# Substitutions at the interface between a nanobody and a Micrococcaceae FAD-binding domain-containing protein

Target sequence: MVTPALAETTTTIVIGSGFSGLAVAAELNRQGIDAIVVDSFRPSGPGSPAPNTGGISLDALSERTNILRLLEHYALRHELDIRPGTSPLQLNRLGTDAPTEHQWTVLTADGTLSAHSVVFTRGALNQLRRVLHSVGLSTSHELASVMHSLGLYLVGVGDLVVPTTHEILHQAKRAGASISARMAARNSIAVLIPA

Starting nanobody (VHH) sequence: QVQLQESGGGLVQAGGSLRLSCAASGSFFILYDFGWYRQAPGKQRELVAVITSRRTNSADSVKGRFTISRDNAKNTVYLQMDSLRPEDTAVYYCNAKRLLSPGESYWGQGTQVTVSS

Co-folded model of the target and the binder:
């Protein structure tokens, strides 16, 4: 059994370190909400794809490298809390009985992260679907409202193929507003229930 | 890409101190998080300490005794090891992980630390 070496608490865990995840984390930080960004997937399994870039042009590889450099600069400029190489192994719902307790924990190889809210991005959709299924939710047109009441958010997915940067920033702003409102409501309940 | 060279290992008496250095070659040092790992003979490699641009953290077994630090101007990461014990005897490895490319991870060749009773 691996003993967790690190245990940390934050307000929000952002699953996915692509542009959507970085944009969400930056907007949350701007709104005064602490966020930790982790990776969205853990490539595992015996049939892992071969690390072969055959058929990819040098121009395509150069453009991908330039995009990654821009994202790294963005992360540094906004002083984002990113945990490179840290992928979720397990996401559990805890502490739903008390409004002041953290509701979510993310188990990683380096330890456990706990938060009131979790933001999923495009690369974490399978994890989100599993979480929603585990709490008895099915896909429906009112799913977003139910998700937000549980502290779960999705950013970086549009109704069409690919959301624009503006759409992603708008989604991040609304997620932050919802997180803040939910935290304020929980704090009000906690004040009414003395220790 | 980055290359890592550890130095500063050696033989030391229990209760003594050592300072390990990890020199990183390359122009993008600030884009990496660094860690120190150790491996004793017959045991698995274990995390000792990590440092990012914002935080440090250490394994419980060395907390309070070992301190990780970085000097961005010198592209160097340090591990200050105080109150050394014989069970700290191991090969110590420096590791670098790139901020947004988690598969891009680099290891040094290691430096031996031996703590005599």
């Amino acid at each position: 059994m691996v003993t967790p070496a690190l245990a940390e608490t934050t307000t929000t865990i952002v699953i996915g370190s692509g542009f959507s995840g970085l944009a969400v984390a930056a907007e949350l930080n701007r709104q005064g909400i602490d966020a930790i960004v982790v990776d969205s997937f853990r490539p595992s399994g015996p049939g892992s794809p071969a690390p072969n870039t055959g058929g990819i042009s040098l121009d395509a590889l150069s453009e991908r490298t330039n995009i990654l450099r821009l994202l790294e600069h963005y992360a540094l400029r906004h002083e984002l809390d990113i945990r490179p190489g840290t992928s979720p192994l397990q996401l559990n719902r805890l502490g739903t009985d008390a409004p002041t307790e953290h509701q979510w924990t993310v188990l990683t190889a380096d330890g456990t992260l706990s938060a009131h809210s979790v933001v999923f991005t495009r690369g974490a959709l399978n994890q989100l679907r599993r979480v929603l299924h585990s709490v008895g939710l099915s896909t429906s047109h009112e799913l977003a409202s139910v998700m937000h009441s549980l502290g779960l958010y999705l950013v970086g997915v549009g109704d069409l193929v690919v959301p624009t940067t503006h759409e992603i920033l708008h989604q991040a702003k609304r997620a932050g507003a919802s997180i803040s409102a939910r935290m304020a409501a929980r704090n009000s309940i906690a004040v009414l229930i003395p220790a | 890409q980055v290359q890592l060279q550890e130095s500063g290992g050696g033989l030391v008496q229990a209760g003594g101190s050592l300072r390990l250095s990890c020199a990183a070659s390359g122009s993008f040092f600030i884009l990496y998080d660094f860690g120190w790992y150790r491996q004793a003979p017959g045991k698995q490699r274990e995390l000792v300490a990590v440092i990012t641009s914002r935080r440090t953290n250490s394994a419980d077994s060395v907390k309070g005794r070992f301190t990780i630090s970085r000097d961005n101007a010198k592209n160097t990461v340090y591990l200050q090891m105080d109150s050394l014990r014989p069970e700290d005897t191991a090969v110590y490895y420096c590791n670098a992980k790139r901020l947004l490319s988690p598969g891009e991870s680099y290891w040094g060749q290691g430096t031996q630390v031996t703590v005599s009773s």

The site on this FAD-binding domain-containing protein combined helical leucines (Leu22, Leu71, Leu76) with a strand running from Leu80 to Arg83, amid acidic residues including Glu8, Glu72, Glu79 and Asp81. The nanobody's CDR1 and CDR3 met the helices, while CDR2 reached the strand and the target's N-terminal segment.

All structures and binding changes came from computation rather than laboratory measurement. Each mutant was made from, and compared with, the best design so far, called the template. Numbering is sequential along each chain, and residues below belong to the nanobody unless assigned to the target.

## The arginines of CDR2 and CDR3

The nanobody bearing Arg55→Asn and Leu99→Ile was predicted to engage the target less tightly than the starting template. No reliable binding mode emerged. Arg55 had formed salt bridges with target Glu8 and Asp81, which a neutral amide cannot reproduce, and Leu99 had rested against target Ile82.

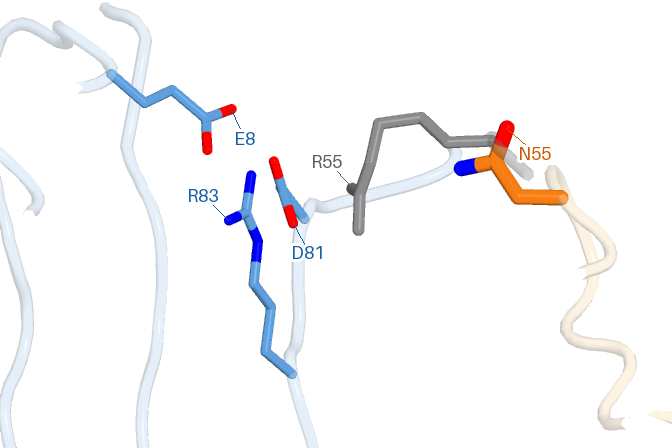
Arg55→Asn beside target Glu8, Asp81 and Arg83, with the old side chain gray, the new one orange and target residues blue. Only one of the repeated predictions is pictured each time, with dashes for its possible hydrogen bonds; a bond that most other predictions lack is treated as absent in the text.

Introducing Ser58→Arg and Arg98→Lys gave looser predicted binding. Ser58 had only grazed target Leu6, whereas Arg98 had paired with target Glu72. Lysine kept the charge, so added bulk at position 58 may have mattered, but the mutant's placement was too uncertain to tell.

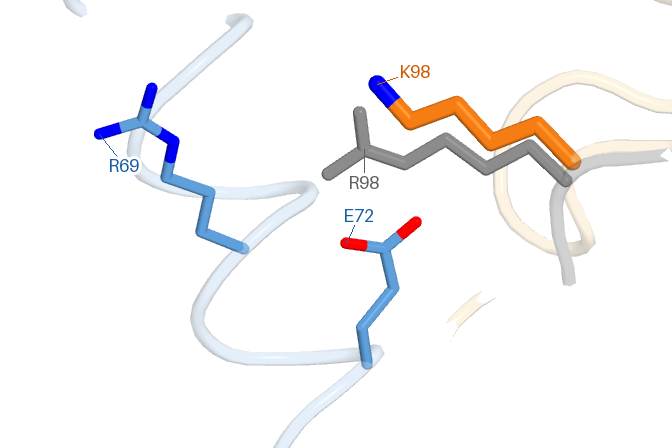
Arg98→Lys superimposed on the template complex, near target Arg69 and Glu72.

With Arg54→Lys and Pro102→Glu, the modelled complex seemed more loosely bound. Its geometry was unresolved. Arg54 had hydrogen-bonded to the backbone of target Glu79, and Pro102 had lain against target Asp39 and Gly85, where a glutamate might have been repelled.

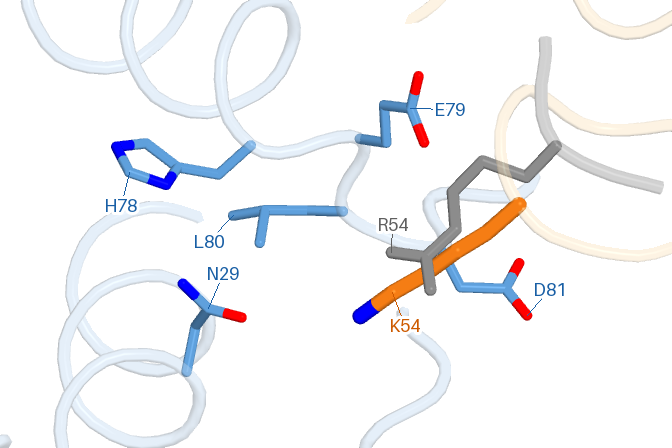
Arg54→Lys near target Asn29, Glu79 and Asp81.

## The helical patch and the N-terminal strand

For Arg98→Thr with Leu100→Pro, computed binding weakened relative to the template. The nanobody had no dependable placement. Arg98 had supplied the salt bridge to target Glu72, while Leu100 had nestled among target Leu22, Leu71, Glu72 and Ile82. Proline would probably fill less of that space while constraining the loop.

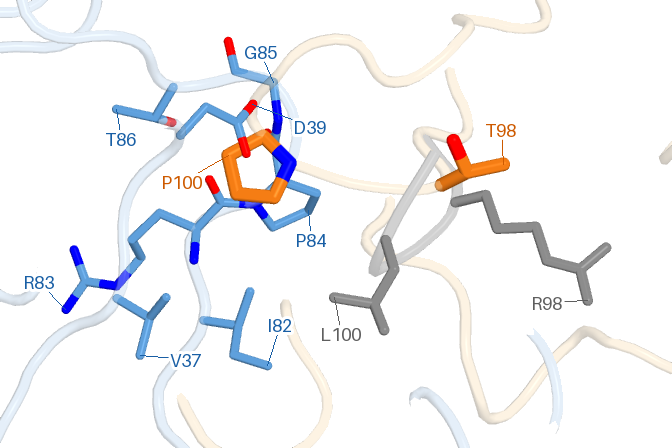
Leu100→Pro and Arg98→Thr superimposed on the template complex, with target Asp39, Ile82 and Pro84.

Introducing Asn57→Glu and Leu100→Arg decreased predicted affinity. Asn57 had contacted target Leu6, and the new contacts could not be assigned. Placing a charged arginine in the largely nonpolar space occupied by Leu100 was a plausible cost.

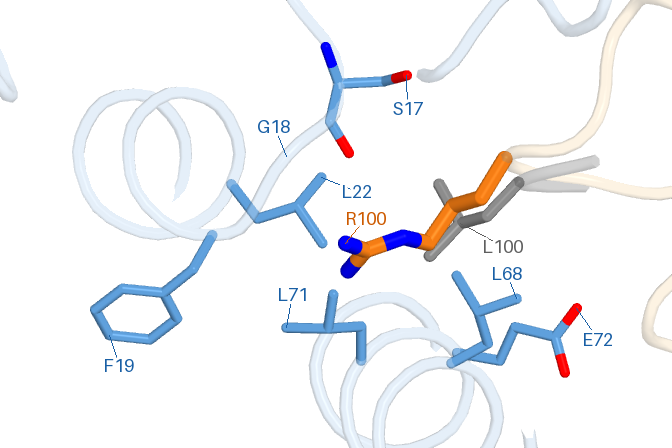
Leu100→Arg superimposed on the template complex, among target Leu22, Leu71 and Glu72.

Predicted binding after Asn57→Ser and Ser101→Asn was far better than that of the starting design, and this mutant became the template. Position 57 shifted its contact from target Leu6 to Glu8. Ser101 had brushed target Leu68, Asn101 found no consistent partner, and Arg54 ceased packing against target Glu79. The smaller serine may have fitted better beside the N-terminal strand, but these contacts did not explain so large a gain.

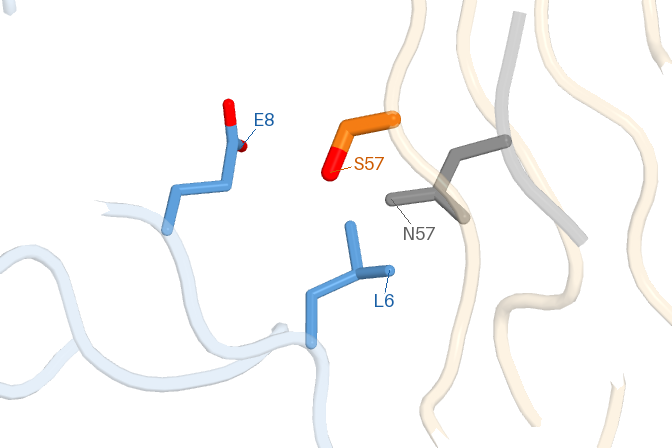
Asn57→Ser beside target Leu6 and Glu8.

## The central strand and its flanks

The nanobody bearing Ile30→Glu, Ser53→Asp and Ser57→Gly was predicted to engage the target far less tightly than the template. It could not be positioned with confidence. Ile30 had contacted target Leu76, Ser53 had hydrogen-bonded to the backbone of target Leu80, and Ser57 had met target Glu8. The added carboxylates may have been repelled around target Glu79.

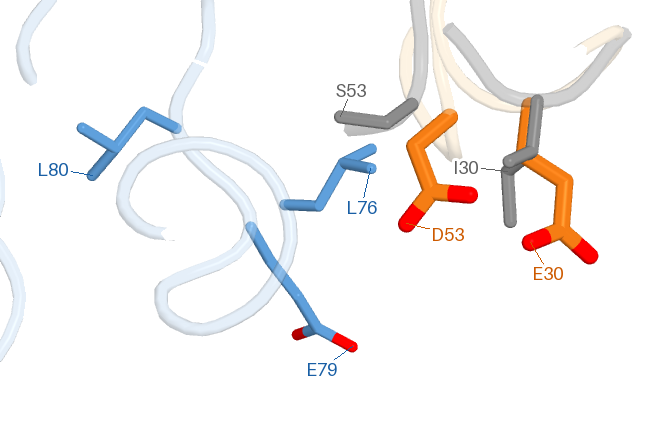
Ser53→Asp and Ile30→Glu superimposed on the template complex, near target Leu76, Glu79 and Leu80.

Combining Arg54→Ser, Leu99→Ile and Leu100→Gly gave much looser predicted binding. No clear arrangement remained. Arg54 had formed a salt bridge with target Asp34, and Leu99 had leaned on target Leu76. Removing both the arginine's charge and the Leu100 side chain probably outweighed the conservative exchange at position 99.

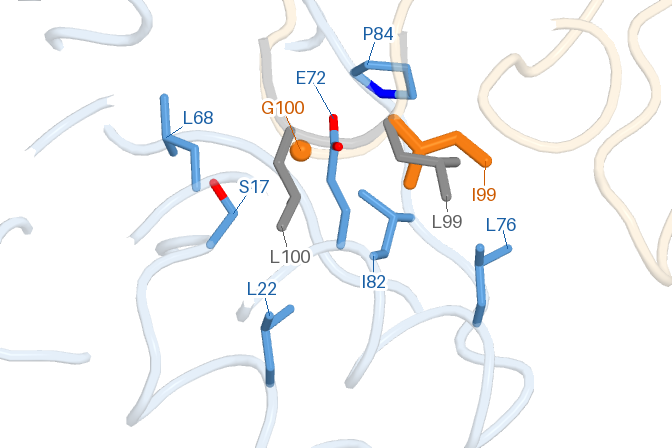
Leu100→Gly and Leu99→Ile superimposed on the template complex, with target Leu22, Leu76 and Ile82.

With Asp33→Asn and Ser53→Pro, the modelled complex seemed more tightly bound, and both substitutions were carried forward. Asp33 had rested on target Pro84, whereas Asn33 hydrogen-bonded to the backbone of target Ile82. Pro53 gave up the serine's hydrogen bond and only skimmed target Leu76, Glu79 and Leu80. The benefit plausibly came from Asn33, which added a hydrogen-bond donor and removed a negative charge facing an acidic site, although it was not tested alone.

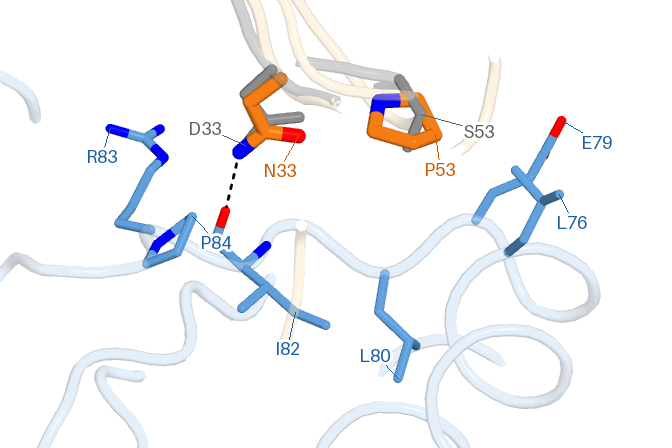
Asp33→Asn and Ser53→Pro along target Leu80, Ile82 and Pro84.

For Ser58→Arg, Leu100→Gly and Pro102→Asp, computed binding weakened greatly relative to the new template. The interface was poorly defined. Ser58 had lightly touched target Leu6, and Pro102 had sat against target Pro84. Glycine again removed the leucine from the helical patch, while aspartate may have brought an unfavorable charge near target Asp39.

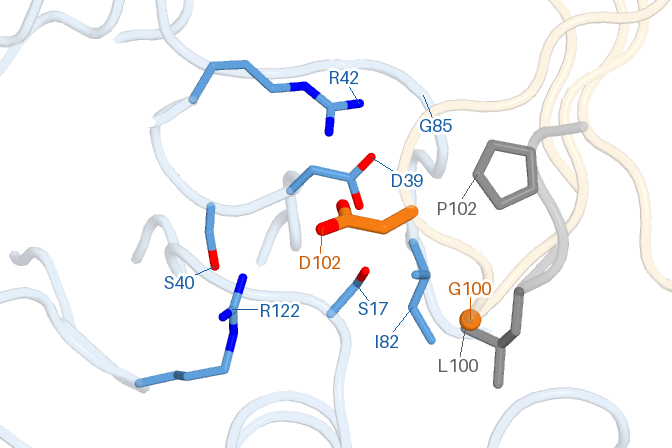
Leu100→Gly and Pro102→Asp with target Asp39, Ile82 and Gly85.

Introducing Ile30→Asp, Ser57→Arg and Leu100→Trp sharply decreased predicted affinity. No trustworthy contacts replaced the old ones with target Leu76, Glu8 and the helical patch, respectively. Tryptophan, although hydrophobic, may have been too large, but either new charge could also have contributed.

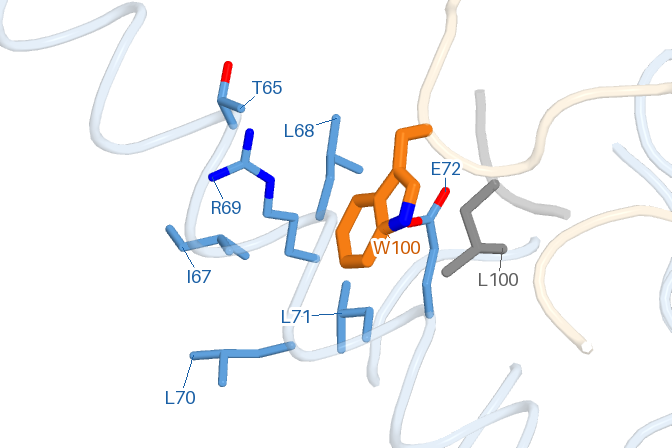
Leu100→Trp superimposed on the template complex, near target Leu68, Leu71 and Glu72.

Predicted binding after Leu99→Ile and Pro102→Ala was about on par with that of the template, which was retained. Ile99 turned a glancing contact with target Ile82 into closer packing, and Ala102 preserved the contact with target Pro84. Hydrogen bonds also appeared from Thr52 to target Asp81 and from Arg55 to the backbone of target Thr9, without an evident net benefit.

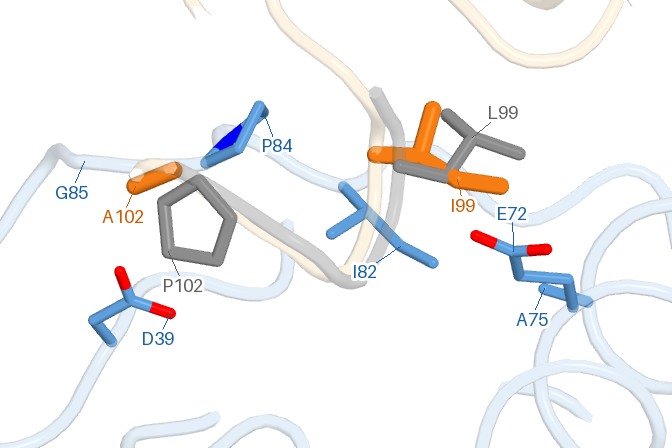
Leu99→Ile and Pro102→Ala near target Ile82, Pro84 and Gly85.

The nanobody bearing Asn33→Phe and Leu99→Trp was predicted to engage the target far less tightly than the template. Its orientation was uncertain. The phenylalanine side chain could not retain the hydrogen bond to target Ile82. Leu99 had only grazed target Ile82 and Pro84, but two aromatic rings may have crowded this stretch.

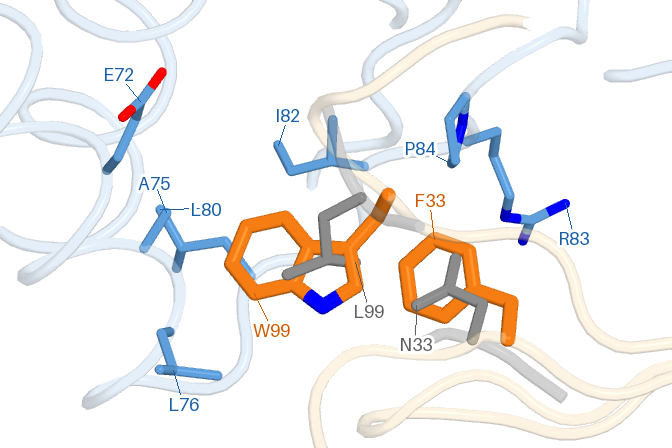
Leu99→Trp and Asn33→Phe near target Leu76, Ile82 and Pro84.

## The helix end and the acidic rim

Introducing Ile30→Arg, Pro53→Leu and Ser58→Ala gave tighter predicted binding, and this mutant became the template. Leu53 settled against target Leu76 and Glu79, which proline had only skimmed. Arg30 kept the contact with target Leu76, and Ala58 remained marginal at target Leu6. Elsewhere, Pro102 reached target Gly85, and Thr52 and Arg55 gained hydrogen bonds to target Asp81 and Thr9. Those bonds had appeared earlier without benefit, so fuller packing or the added positive charge seemed likelier explanations.

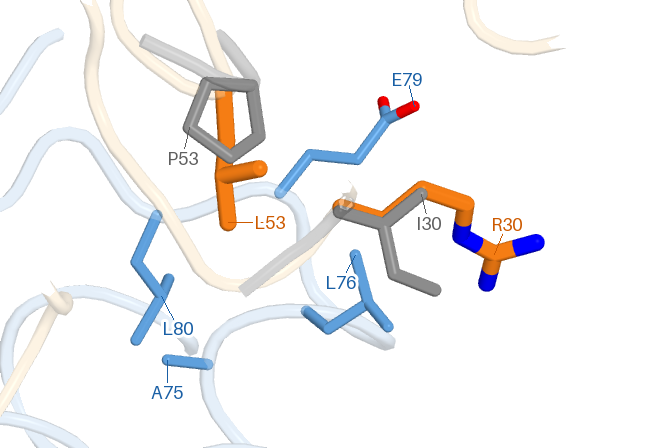
Pro53→Leu and Ile30→Arg beside target Leu76 and Glu79.

With Arg54→Ser and Ser57→Asn, the modelled complex seemed more loosely bound. Ser54 lost the arginine's salt bridge to target Asp34 and its packing against target Asn29 and Asp81. Asn57 gained a hydrogen bond to the backbone of target Ala7, but Leu47 left target Asp110, Ala59 left target Ala5, and the Thr52 hydrogen bond disappeared. The losses apparently outweighed the new bond.

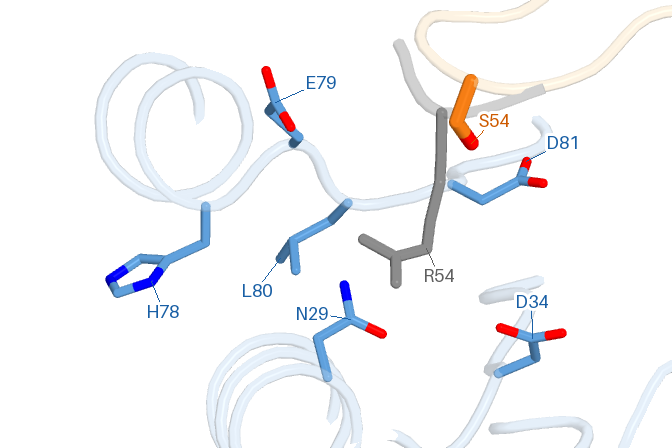
Arg54→Ser near target Asn29, Asp34 and Asp81.

For Leu53→Gln, Arg54→Leu and Leu100→Val, computed binding weakened greatly relative to the template. Gln53 scarcely reached target Leu76, and Leu54 contacted target Glu79 without replacing the salt bridge. Val100 still met target Leu71 and Glu72 but lost Leu22 and Ile82, suggesting that it was too short to span the patch. Thr52 also released target Asp81, and Pro102 released target Gly85.

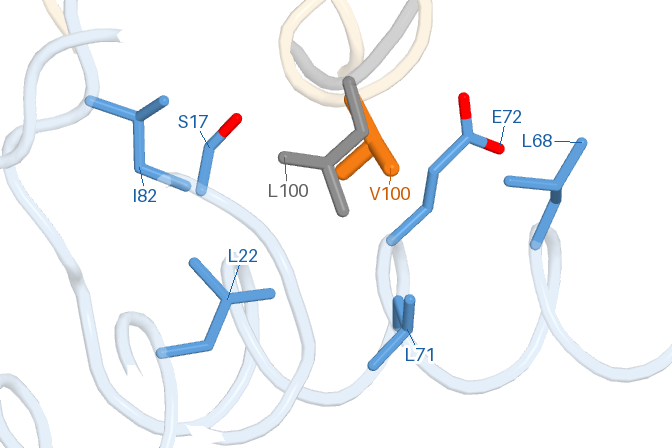
Leu100→Val among target Leu22, Leu71, Glu72 and Ile82.

Introducing Leu53→Pro, Arg98→Asn and Leu99→Ile left predicted affinity essentially unchanged, and the template was kept. Asn98 lost the salt bridge to target Glu72. Positions 30 and 53 withdrew from target Leu76 as Ile99 moved onto it. Meanwhile, Arg30 formed a salt bridge with target Glu79, and Arg54 hydrogen-bonded to target Asn29. These gains may have offset the losses, and Arg98 was dispensable in this combination.

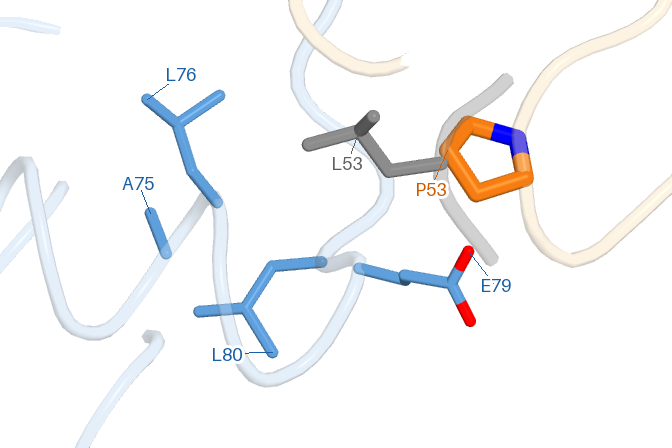
Leu53→Pro beside target Leu76 and Glu79.

Predicted binding after Ser57→Arg and Lys97→Arg was worse than that of the template. Arg57 added a salt bridge to target Glu8 and a hydrogen bond to the backbone of target Ala7. Arg97 bonded to the backbone of target Pro84, which lysine had only brushed, and paired with target Asp110. However, Leu47, Ala59 and Arg98 lost packing against target Asp110, Ala5 and Glu72, respectively. The larger side chains may have gained polar contacts at the expense of the surrounding fit.

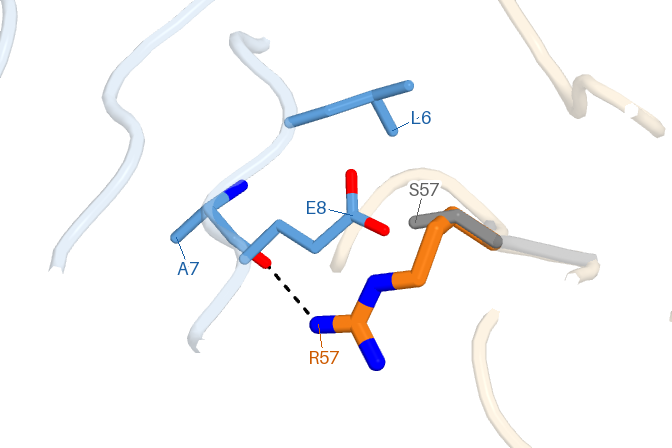
Ser57→Arg along target Leu6, Ala7 and Glu8.

## The whole interface

The best design carried Ile30→Arg, Asp33→Asn, Ser53→Leu, Asn57→Ser, Ser58→Ala and Ser101→Asn. Its interface was modelled with confidence, and it was predicted to bind far better than the starting nanobody.

Final sequence: QVQLQESGGGLVQAGGSLRLSCAASGSFFRLYNFGWYRQAPGKQRELVAVITLRRTSAADSVKGRFTISRDNAKNTVYLQMDSLRPEDTAVYYCNAKRLLNPGESYWGQGTQVTVSS

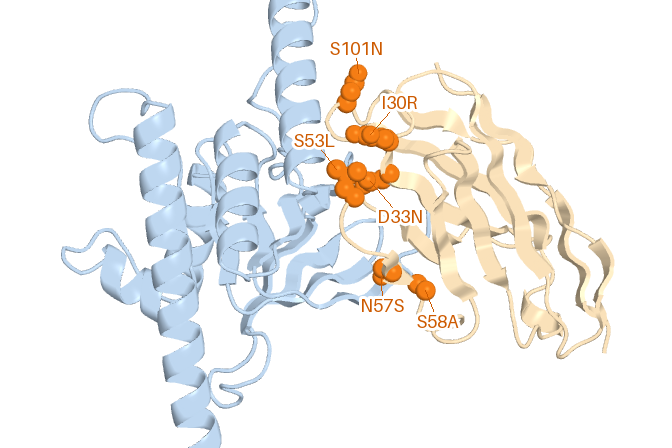
The final complex, with the target pale blue, the nanobody pale orange and side chains differing from the start as orange spheres.

The predictions favored leucine at position 100, spanning target Leu22, Leu71, Glu72 and Ile82, and arginine at position 54, paired with target Asp34. Every mutant replacing either fared worse, although substitutions always came in groups, so individual roles remain inferences. Along the central strand, the favored arrangement had Asn33 bonding to the backbone of target Ile82, with Thr52 and Arg55 engaging target Asp81. Leu31, Leu53 and Arg30 covered target Leu76, and small residues at positions 57 and 58 suited the N-terminal strand.

Asn98, Ile99 and Ala102 were tolerated in some combinations. The predictions disfavored mutants with acidic residues at positions 30, 53, 57 or 102, large aromatics at 33, 99 or 100, or arginine at 57 or 58. They also favored preserving the existing packing over adding salt bridges at its expense.